# Side-chain swaps in a minibinder against adenylate kinase

The target was adenylate kinase from Betaproteobacteria.

Target sequence: MRVLVTGAAGSGTSTLGEALAQRWGVRFLEADAYFWLPTQPPFSAKREPAERKALLVQALEGHGSSVVAGSVIAWGPEIEDTFDLVVFLYVSTEVRLQRLKQREETLFGQANPAFLEWASQYDAGPPEGRSLAKHNAWLAARQCPVVRLVGDHPVTELLSRLVGPLSHTSFGMG

Starting binder sequence: MQIEIDLDKITGDEISEAFQKFAEAFDEMPEYVGKGTTPEKKAEMREWIFALKELLAEAAESR

Predicted starting complex, target first:
């Protein structure tokens, strides 16, 4: 069983994905861990497309059931069509930007204005960019069940308190 | 097939009802089973859908 939890930056995909993986006793995987090379600072160098696909395929084949969090759009059908369930999170731009700003201030001491500006364009962006329209088109093309969770309710924050200090256990079970 | 749940306007009981309707619609899709989905995989998918429902209902009721 392979589950994807996806949505915009700041929508809570990793938090929900970790909670689901822990509740089901399965492996949790971050798509960004395969998309980016492990640099300092992080998110500075992209992994080659064929390599990120091969590594994620290997991770999925090497274990039983898994939850993947993040975006896999345009990774190719071997990844994009592998999921048995897709969960999509939609959170308002205002709330997503507040969450991203707080996270960046905690991790780096300040928020990157260019990153926040990029993140603010999700709802209004064109289908060809990183946008809600692109995610909706991708979701409509899925052959598996899709669950859309819409709203600013802090359900993912509440779930993180239920699974909090055991998140590394979810990785160890994968 | 898609379901949308408005987390700002729905209670734990409404979440459970929405997922029950979704599970019923899923069970009525025999072509989904015939397109590479085995009866065993379909049963496993229902259990995962149920587990997601229980998590969301628990979180919605804890506020």
């Amino acid at each position: 069983m392979r589950v994807l939890v996806t949505g915009a930056a700041g929508s809570g995909t990793s938090t929900l994905g970790e909670a689901l993986a822990q509740r089901w006793g399965v492996r949790f995987l971050e798509a960004d861990a395969y998309f980016w090379l492990p640099t300092q600072p992080p998110f500075s160098a992209k992994r080659e497309p064929a390599e990120r696909k091969a590594l994620l395929v290997q991770a999925l084949e090497g274990h039983g059931s898994s939850v993947v969090a993040g975006s896999v759009i345009a990774w190719g059908p071997e990844i994009e069509d592998t999921f048995d369930l897709v969960v999509f999170l939609y959170v308002s731009t205002e709330v997503r930007l507040q969450r991203l700003k707080q996270r960046e201030e905690t991790l780096f001491g300040q928020a990157n204005p260019a990153f926040l500006e990029w993140a603010s364009q999700y709802d209004a962006g064109p289908p060809e960019g990183r946008s809600l329209a692109k995610h909706n088109a991708w979701l409509a093309a899925r052959q598996c069940p899709v669950v859309r969770l819409v709203g600013d309710h802090p359900v993912t924050e509440l779930l993180s308190r239920l699974v909090g200090p055991l998140s590394h256990t979810s990785f160890g079970m994968g | 097939m898609q379901i949308e749940i408005d987390l700002d306007k729905i209670t734990g009981d409404e979440i459970s009802e929405a997922f029950q309707k979704f599970a019923e619609a899923f069970d009525e899709m025999p072509e989904y089973v015939g397109k590479g989905t085995t009866p065993e995989k379909k049963a496993e998918m229902r259990e995962w859908i149920f587990a997601l429902k229980e998590l969301l209902a628990e979180a919605a009721e804890s506020r």

All structures and effects on binding described here were computed predictions, and none was measured.

Mutant 1. D8I was evaluated, and the predicted verdict was detrimental. In the loop after the binder's strand, D8 had rested against target G151 and hydrogen-bonded to the backbone of target D152 and H153. Isoleucine touched G151 and D152 but made neither bond. Although the swap removed a negative charge near D152, a branched hydrophobic side chain may have been a poor match for this polar loop. The starting design remained the current lead.

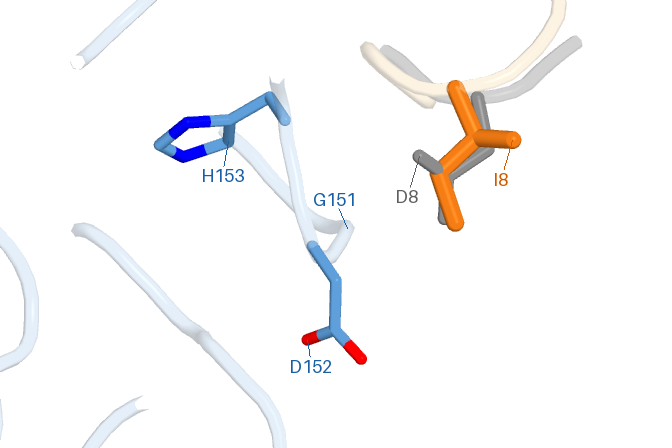
D8I beside target G151, D152 and H153, with the old side chain in gray, the new one in orange and target residues in blue. Each close-up shows one of several predicted models, with close polar atoms joined by dashes; the description keeps to bonds found in a majority of the models.

Mutant 2. Together, K41R and A59I appeared to leave predicted affinity about where it was. Both lay in the binder's second helix. Arginine preserved the salt bridge from K41 to target D84, though not the accompanying packing. The bulkier I59 met target L158 instead of V155 and L159, and binder F19 lost touch with target V147. Neither swap was kept.

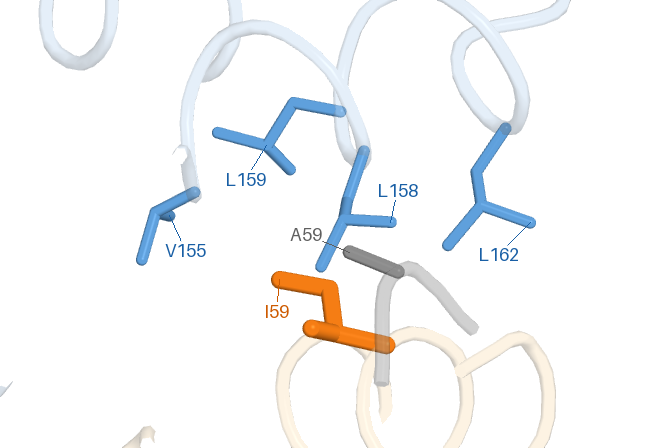
A59I with target V155, L158, L159 and L162.

Mutant 3. Incorporating E4S was not predicted to alter affinity appreciably. On the binder's strand, E4 had lain against target R148 and V150 and formed a salt bridge with R148. Serine retained only the packing against R148, and binder I49 lost contact with target L85. The salt bridge therefore seemed dispensable, but the current lead was left unchanged.

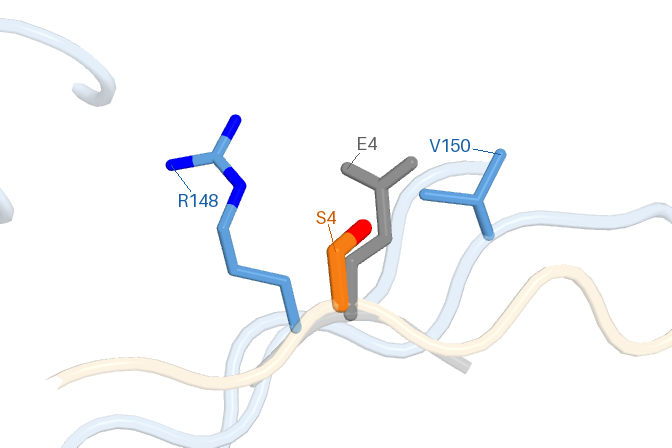
E4S with target R148 and V150.

Mutant 4. The combination of F22M and S62M had little effect on modelled binding. In the binder's first helix, methionine covered target P145 and V147 as F22 had. At the end of the second helix, S62 had only grazed target L158, whereas M62 reached both L158 and L162. Binder E54 gained a salt bridge to target R23, while the contact between binder I49 and target L85 disappeared. The added contacts brought no net benefit, and the pair was dropped.

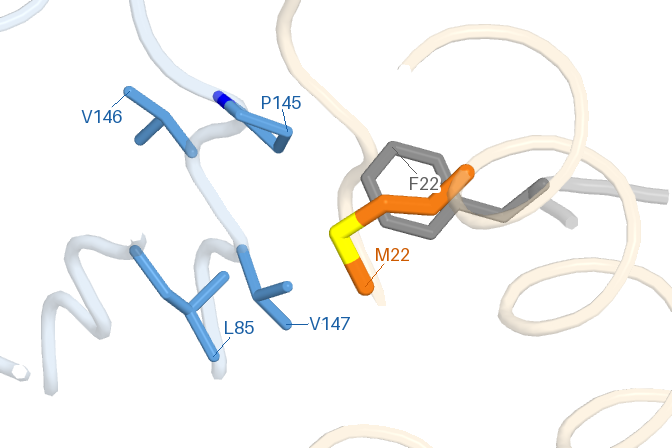
F22M with target L85, P145, V146 and V147.

Mutant 5. L55Q left predicted affinity for the target essentially as it was. From the binder's second helix, L55 had contacted target L20, R23 and L159, of which the polar glutamine retained only R23. Leucine's hydrophobic contacts here apparently contributed little that could not be spared. The swap was not adopted.

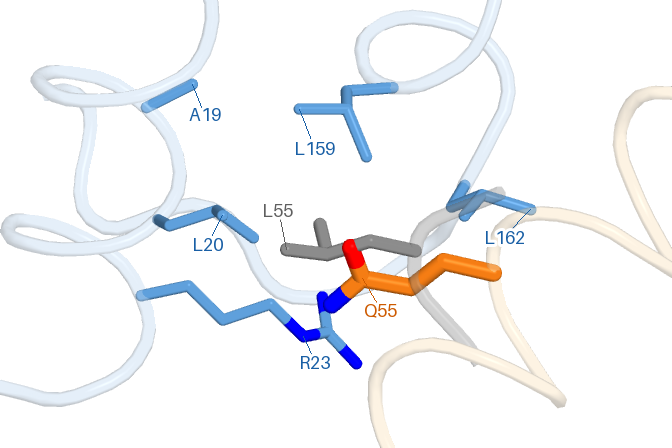
L55Q with target A19, L20, R23, L159 and L162.

Mutant 6. Y32Q was assessed and predicted to be inconsequential. In the loop between the binder's helices, Y32 had leaned on target C144 and P145, whereas glutamine made no persistent contact with the target. The aromatic ring was presumably peripheral to the interface. The current lead stayed in place.

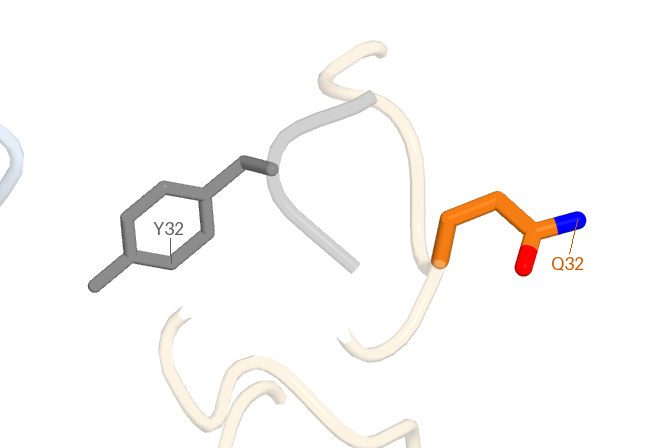
Y32Q, with the old binder superimposed on the new pose and no target residue near enough to be drawn.

Mutant 7. It seemed that D8E with K41H left modelled affinity largely unchanged. The longer E8 touched target G151, D152 and H153 and kept the hydrogen bond to the D152 backbone, but lost the one to H153. Its charge remained close to that of D152. At binder position 41, histidine replaced the salt bridge to target D84 with a hydrogen bond. Both sites thus retained a polar interaction, and neither swap was carried forward.

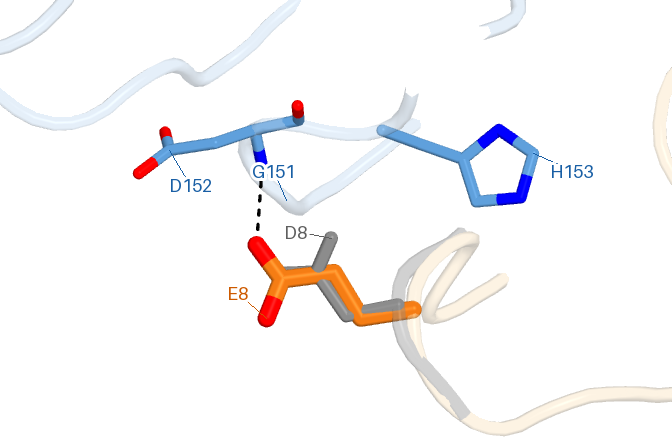
D8E with target G151, D152 and H153.

Mutant 8. Introducing D8S was not expected to change affinity noticeably. Serine only brushed target V150 and G151 and lacked both hydrogen bonds made by D8, while binder R63 shifted its packing from target H153 to P154. Loss of those bonds alone was therefore unlikely to explain the D8I result. The variants together suggested that this loop position accepted polar side chains more readily than a bulky hydrophobic one. The swap was not retained.

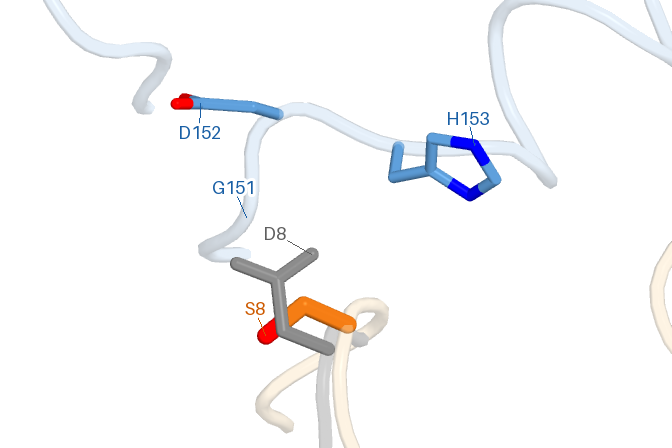
D8S with target G151, D152 and H153.

Mutant 9. F22I had no clear effect on predicted binding. Isoleucine kept the contact with target V147 but no longer reached P145. Elsewhere, binder E44 gained a hydrogen bond to target S65, and binder I49 and L52 lost contact with target L85 and V147, respectively. As with methionine, a nonaromatic hydrophobic residue seemed adequate at position 22. The starting design was still the current lead.

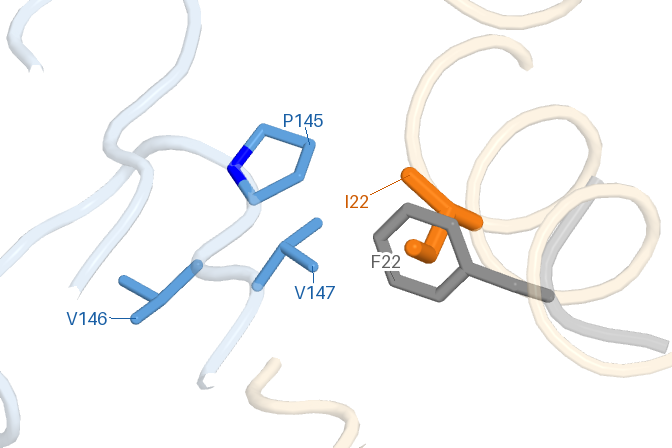
F22I with target P145, V146 and V147.

Mutant 10. A60V improved predicted affinity for the target. Position 60 lay near the end of the binder's second helix, and neither alanine nor valine made lasting contact with the target. The contacts did not explain the gain, although an indirect effect on the binder's own packing was conceivable. This mutant became the current lead.

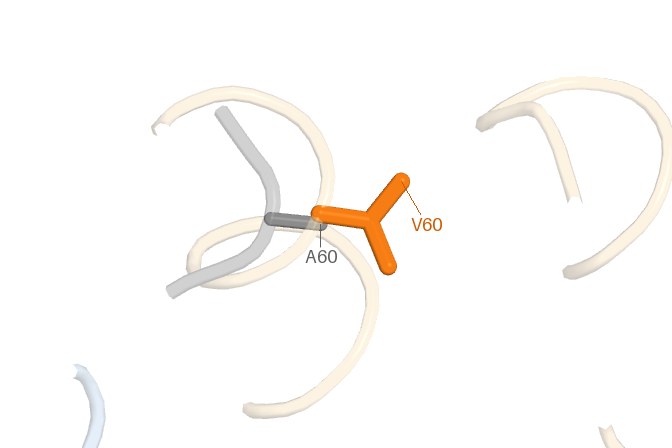
A60V, with no target residue near enough to be drawn.

Mutant 11. L7A was tested, and the computed verdict was neutral. Just beyond the binder's strand, L7 had nestled against target L149, V150 and V155. Alanine retained the V155 contact and the backbone hydrogen bond to V150, which needs no particular side chain. Binder D8 and L55 gained contacts with target H153 and W24, respectively, while binder R63 lost its packing against H153. Leucine's full bulk appeared unnecessary, but the swap was not kept.

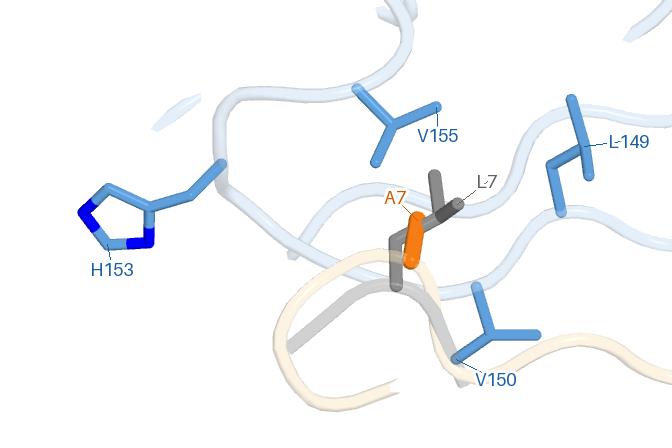
L7A with target L149, V150, H153 and V155.

Mutant 12. I5E with F22K appeared to leave predicted affinity far lower. On the binder's strand, I5 had made backbone hydrogen bonds to target R148 and V150 and rested its side chain on L149, while binder F22 had covered target P145 and V147. The mutant could not be placed on the target with confidence, so its contacts were unknown. Burying charges against this hydrophobic surface was a plausible cause, but the two swaps could not be separated. Both were discarded.

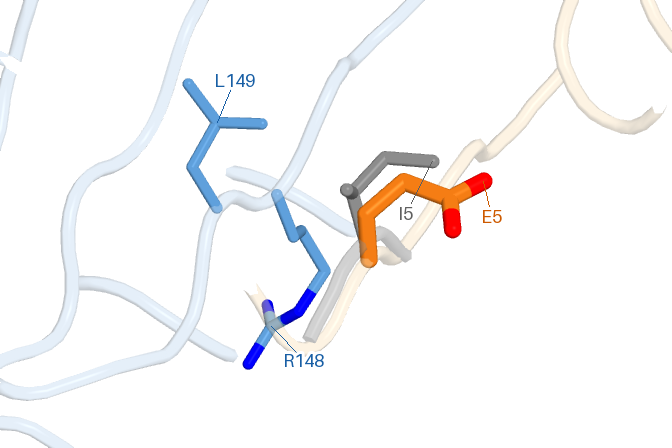
I5E with target R148 and L149.

Mutant 13. Incorporating M45I was predicted to boost affinity. In the binder's second helix, isoleucine touched the same target residues as methionine had, namely M1, D84 and P145. The identity of the partners thus did not account for the improvement, though a more compact, less flexible side chain may have fitted better among these loop residues. The mutant, now carrying A60V and M45I, became the current lead.

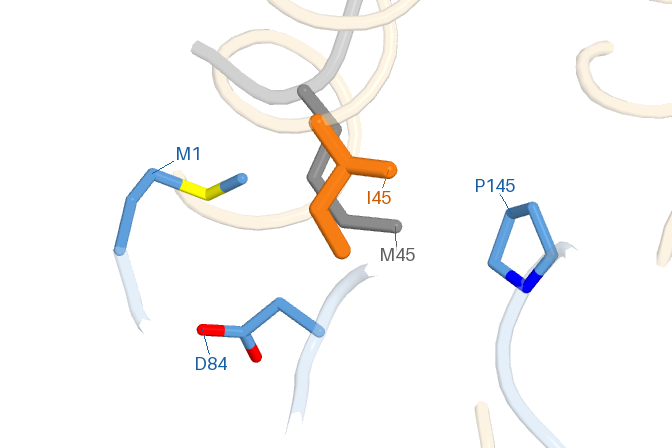
M45I with target M1, D84 and P145.

Mutant 14. E4D combined with E44F weakened modelled binding. The shorter D4 kept its salt bridge and packing with target R148 but lost V150. In the binder's second helix, E44 had rested on target M1, which phenylalanine scarcely reached. Binder L7 and A59 also lost contact with target V155 and L159, respectively. E4S had lost V150 without a penalty, so that loss alone was an unlikely cause, and neither swap could be singled out. The current lead was retained.

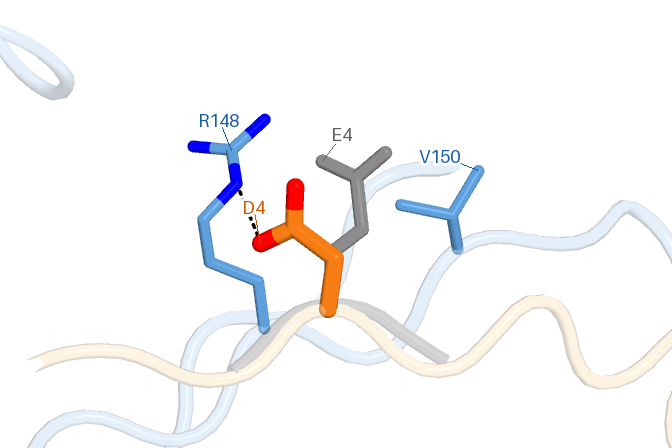
E4D with target R148 and V150.

Mutant 15. L7V together with E44V left predicted affinity much as it was. Binder V7 preserved the backbone hydrogen bond to target V150 and the packing against L149 and V155, while exchanging its packing on V150 for G151. Like F44, binder V44 hardly touched target M1, suggesting that close contact from this position was not essential. The pair was not adopted.

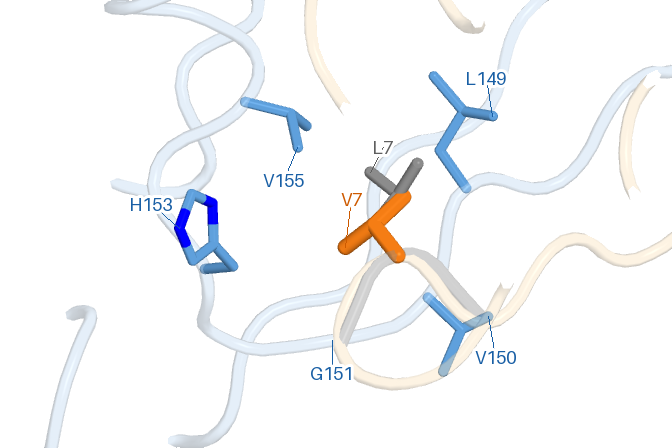
L7V with target L149, V150, G151, H153 and V155.

Mutant 16. W48Y and L55F were evaluated together, and the predicted verdict was beneficial. In the binder's second helix, W48 had been surrounded by target M1, V3, W24, V26 and S65. Tyrosine kept M1, V3 and W24, gave up V26, reached M173 and hydrogen-bonded to S65. In the current lead, L55 had touched target R23 and L159, and phenylalanine extended this to A19 and L20. Binder D8 also gained packing against target H153. A ring with a hydroxyl may have suited the partly polar site at 48, and a broader ring may have better covered the target helices at 55, but neither swap was tested alone. Both entered the current lead.

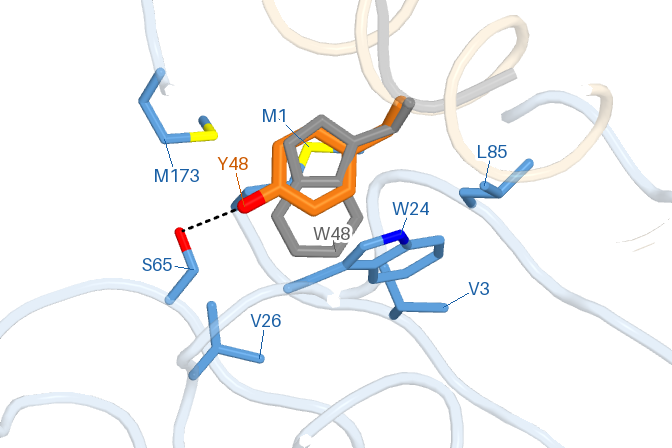
W48Y with target M1, V3, W24, V26, S65, L85 and M173.

Mutant 17. I3L seemed to leave computed affinity about where it was. On the binder's strand, leucine maintained the backbone hydrogen bonds to target V146 and R148 but lost isoleucine's contact with V147. The hydrogen bonds from binder Q2 to the target L139 backbone and from binder Y48 to target S65 also disappeared. This suggested that strand pairing mattered more than the exact side-chain shape, and that the Y48 bond was not indispensable. The swap was not kept.

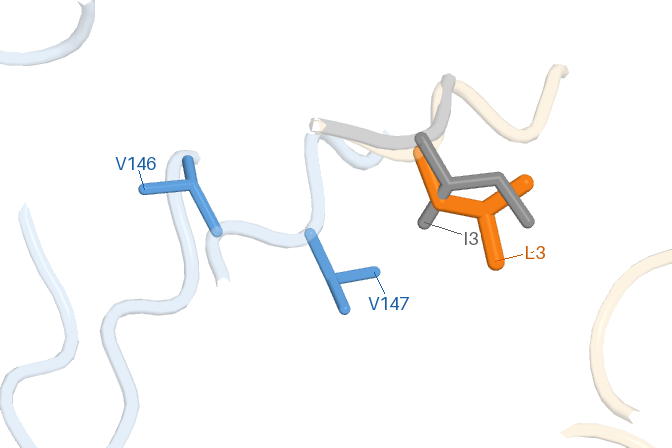
I3L with target V146 and V147.

Mutant 18. Incorporating E31A was not predicted to shift affinity appreciably. Neither residue at this position, in the loop between the binder's helices, engaged the target consistently, which fitted the neutral outcome. Binder K35 gained a hydrogen bond to the backbone of target D81, and binder L7 lost contact with target V155. The current lead was unchanged.

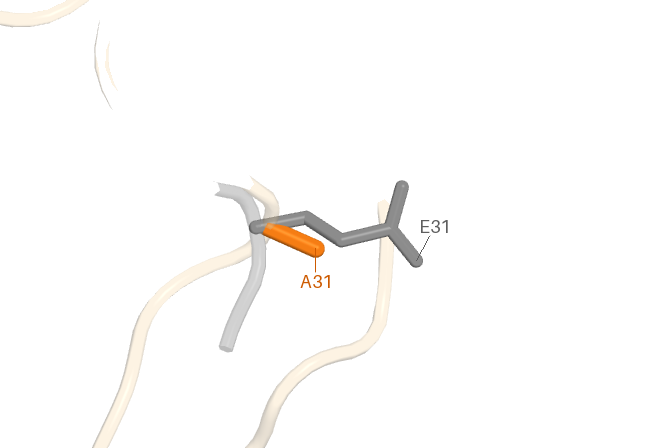
E31A, with no target residue near enough to be drawn.

The best design overall was mutant 16, which carried M45I, W48Y, L55F and A60V. It was predicted to bind far better than the starting design, and its interface was modelled with confidence.

Final binder sequence: MQIEIDLDKITGDEISEAFQKFAEAFDEMPEYVGKGTTPEKKAEIREYIFALKEFLAEAVESR

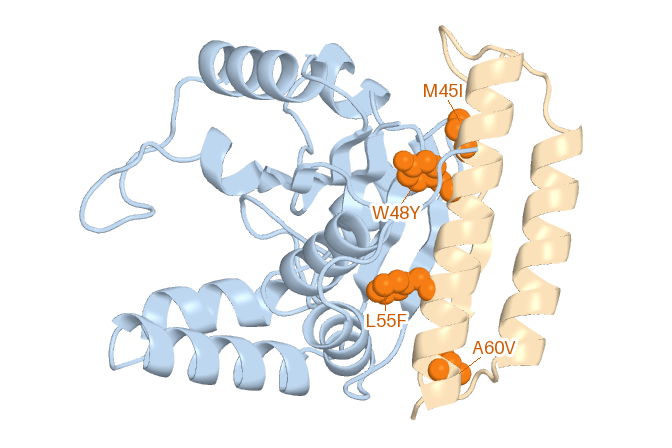
The final complex, with the target in pale blue, the binder in pale orange and side chains that differ from the start as orange spheres.

The predictions favored a binder that paired its backbone, through positions 1, 3, 5 and 7, with the target strand from V146 to V150. Hydrophobic side chains covered that strand and the preceding P145, notably binder I3, I5, F19, F22, F26 and L56. Their exact shape mattered little where it was varied, at positions 3, 7 and 22.

The second helix supplied most of the remaining interface. Here the predictions favored isoleucine at 45 against target M1, D84 and P145. They also favored the pairing of tyrosine at 48, beside target V3, W24 and S65, with phenylalanine at 55, against target A19, L20, R23 and L159. Binder L52 bridged target L20, W24 and V147, and valine was preferred at 60 for reasons the contacts did not reveal. The salt bridges from binder positions 4 and 41 appeared replaceable, and position 8 accepted aspartate, glutamate or serine.

The predictions argued against isoleucine at 8, against E4D combined with E44F and, most strongly, against placing charges at both 5 and 22, where the binder faced a hydrophobic stretch of the target.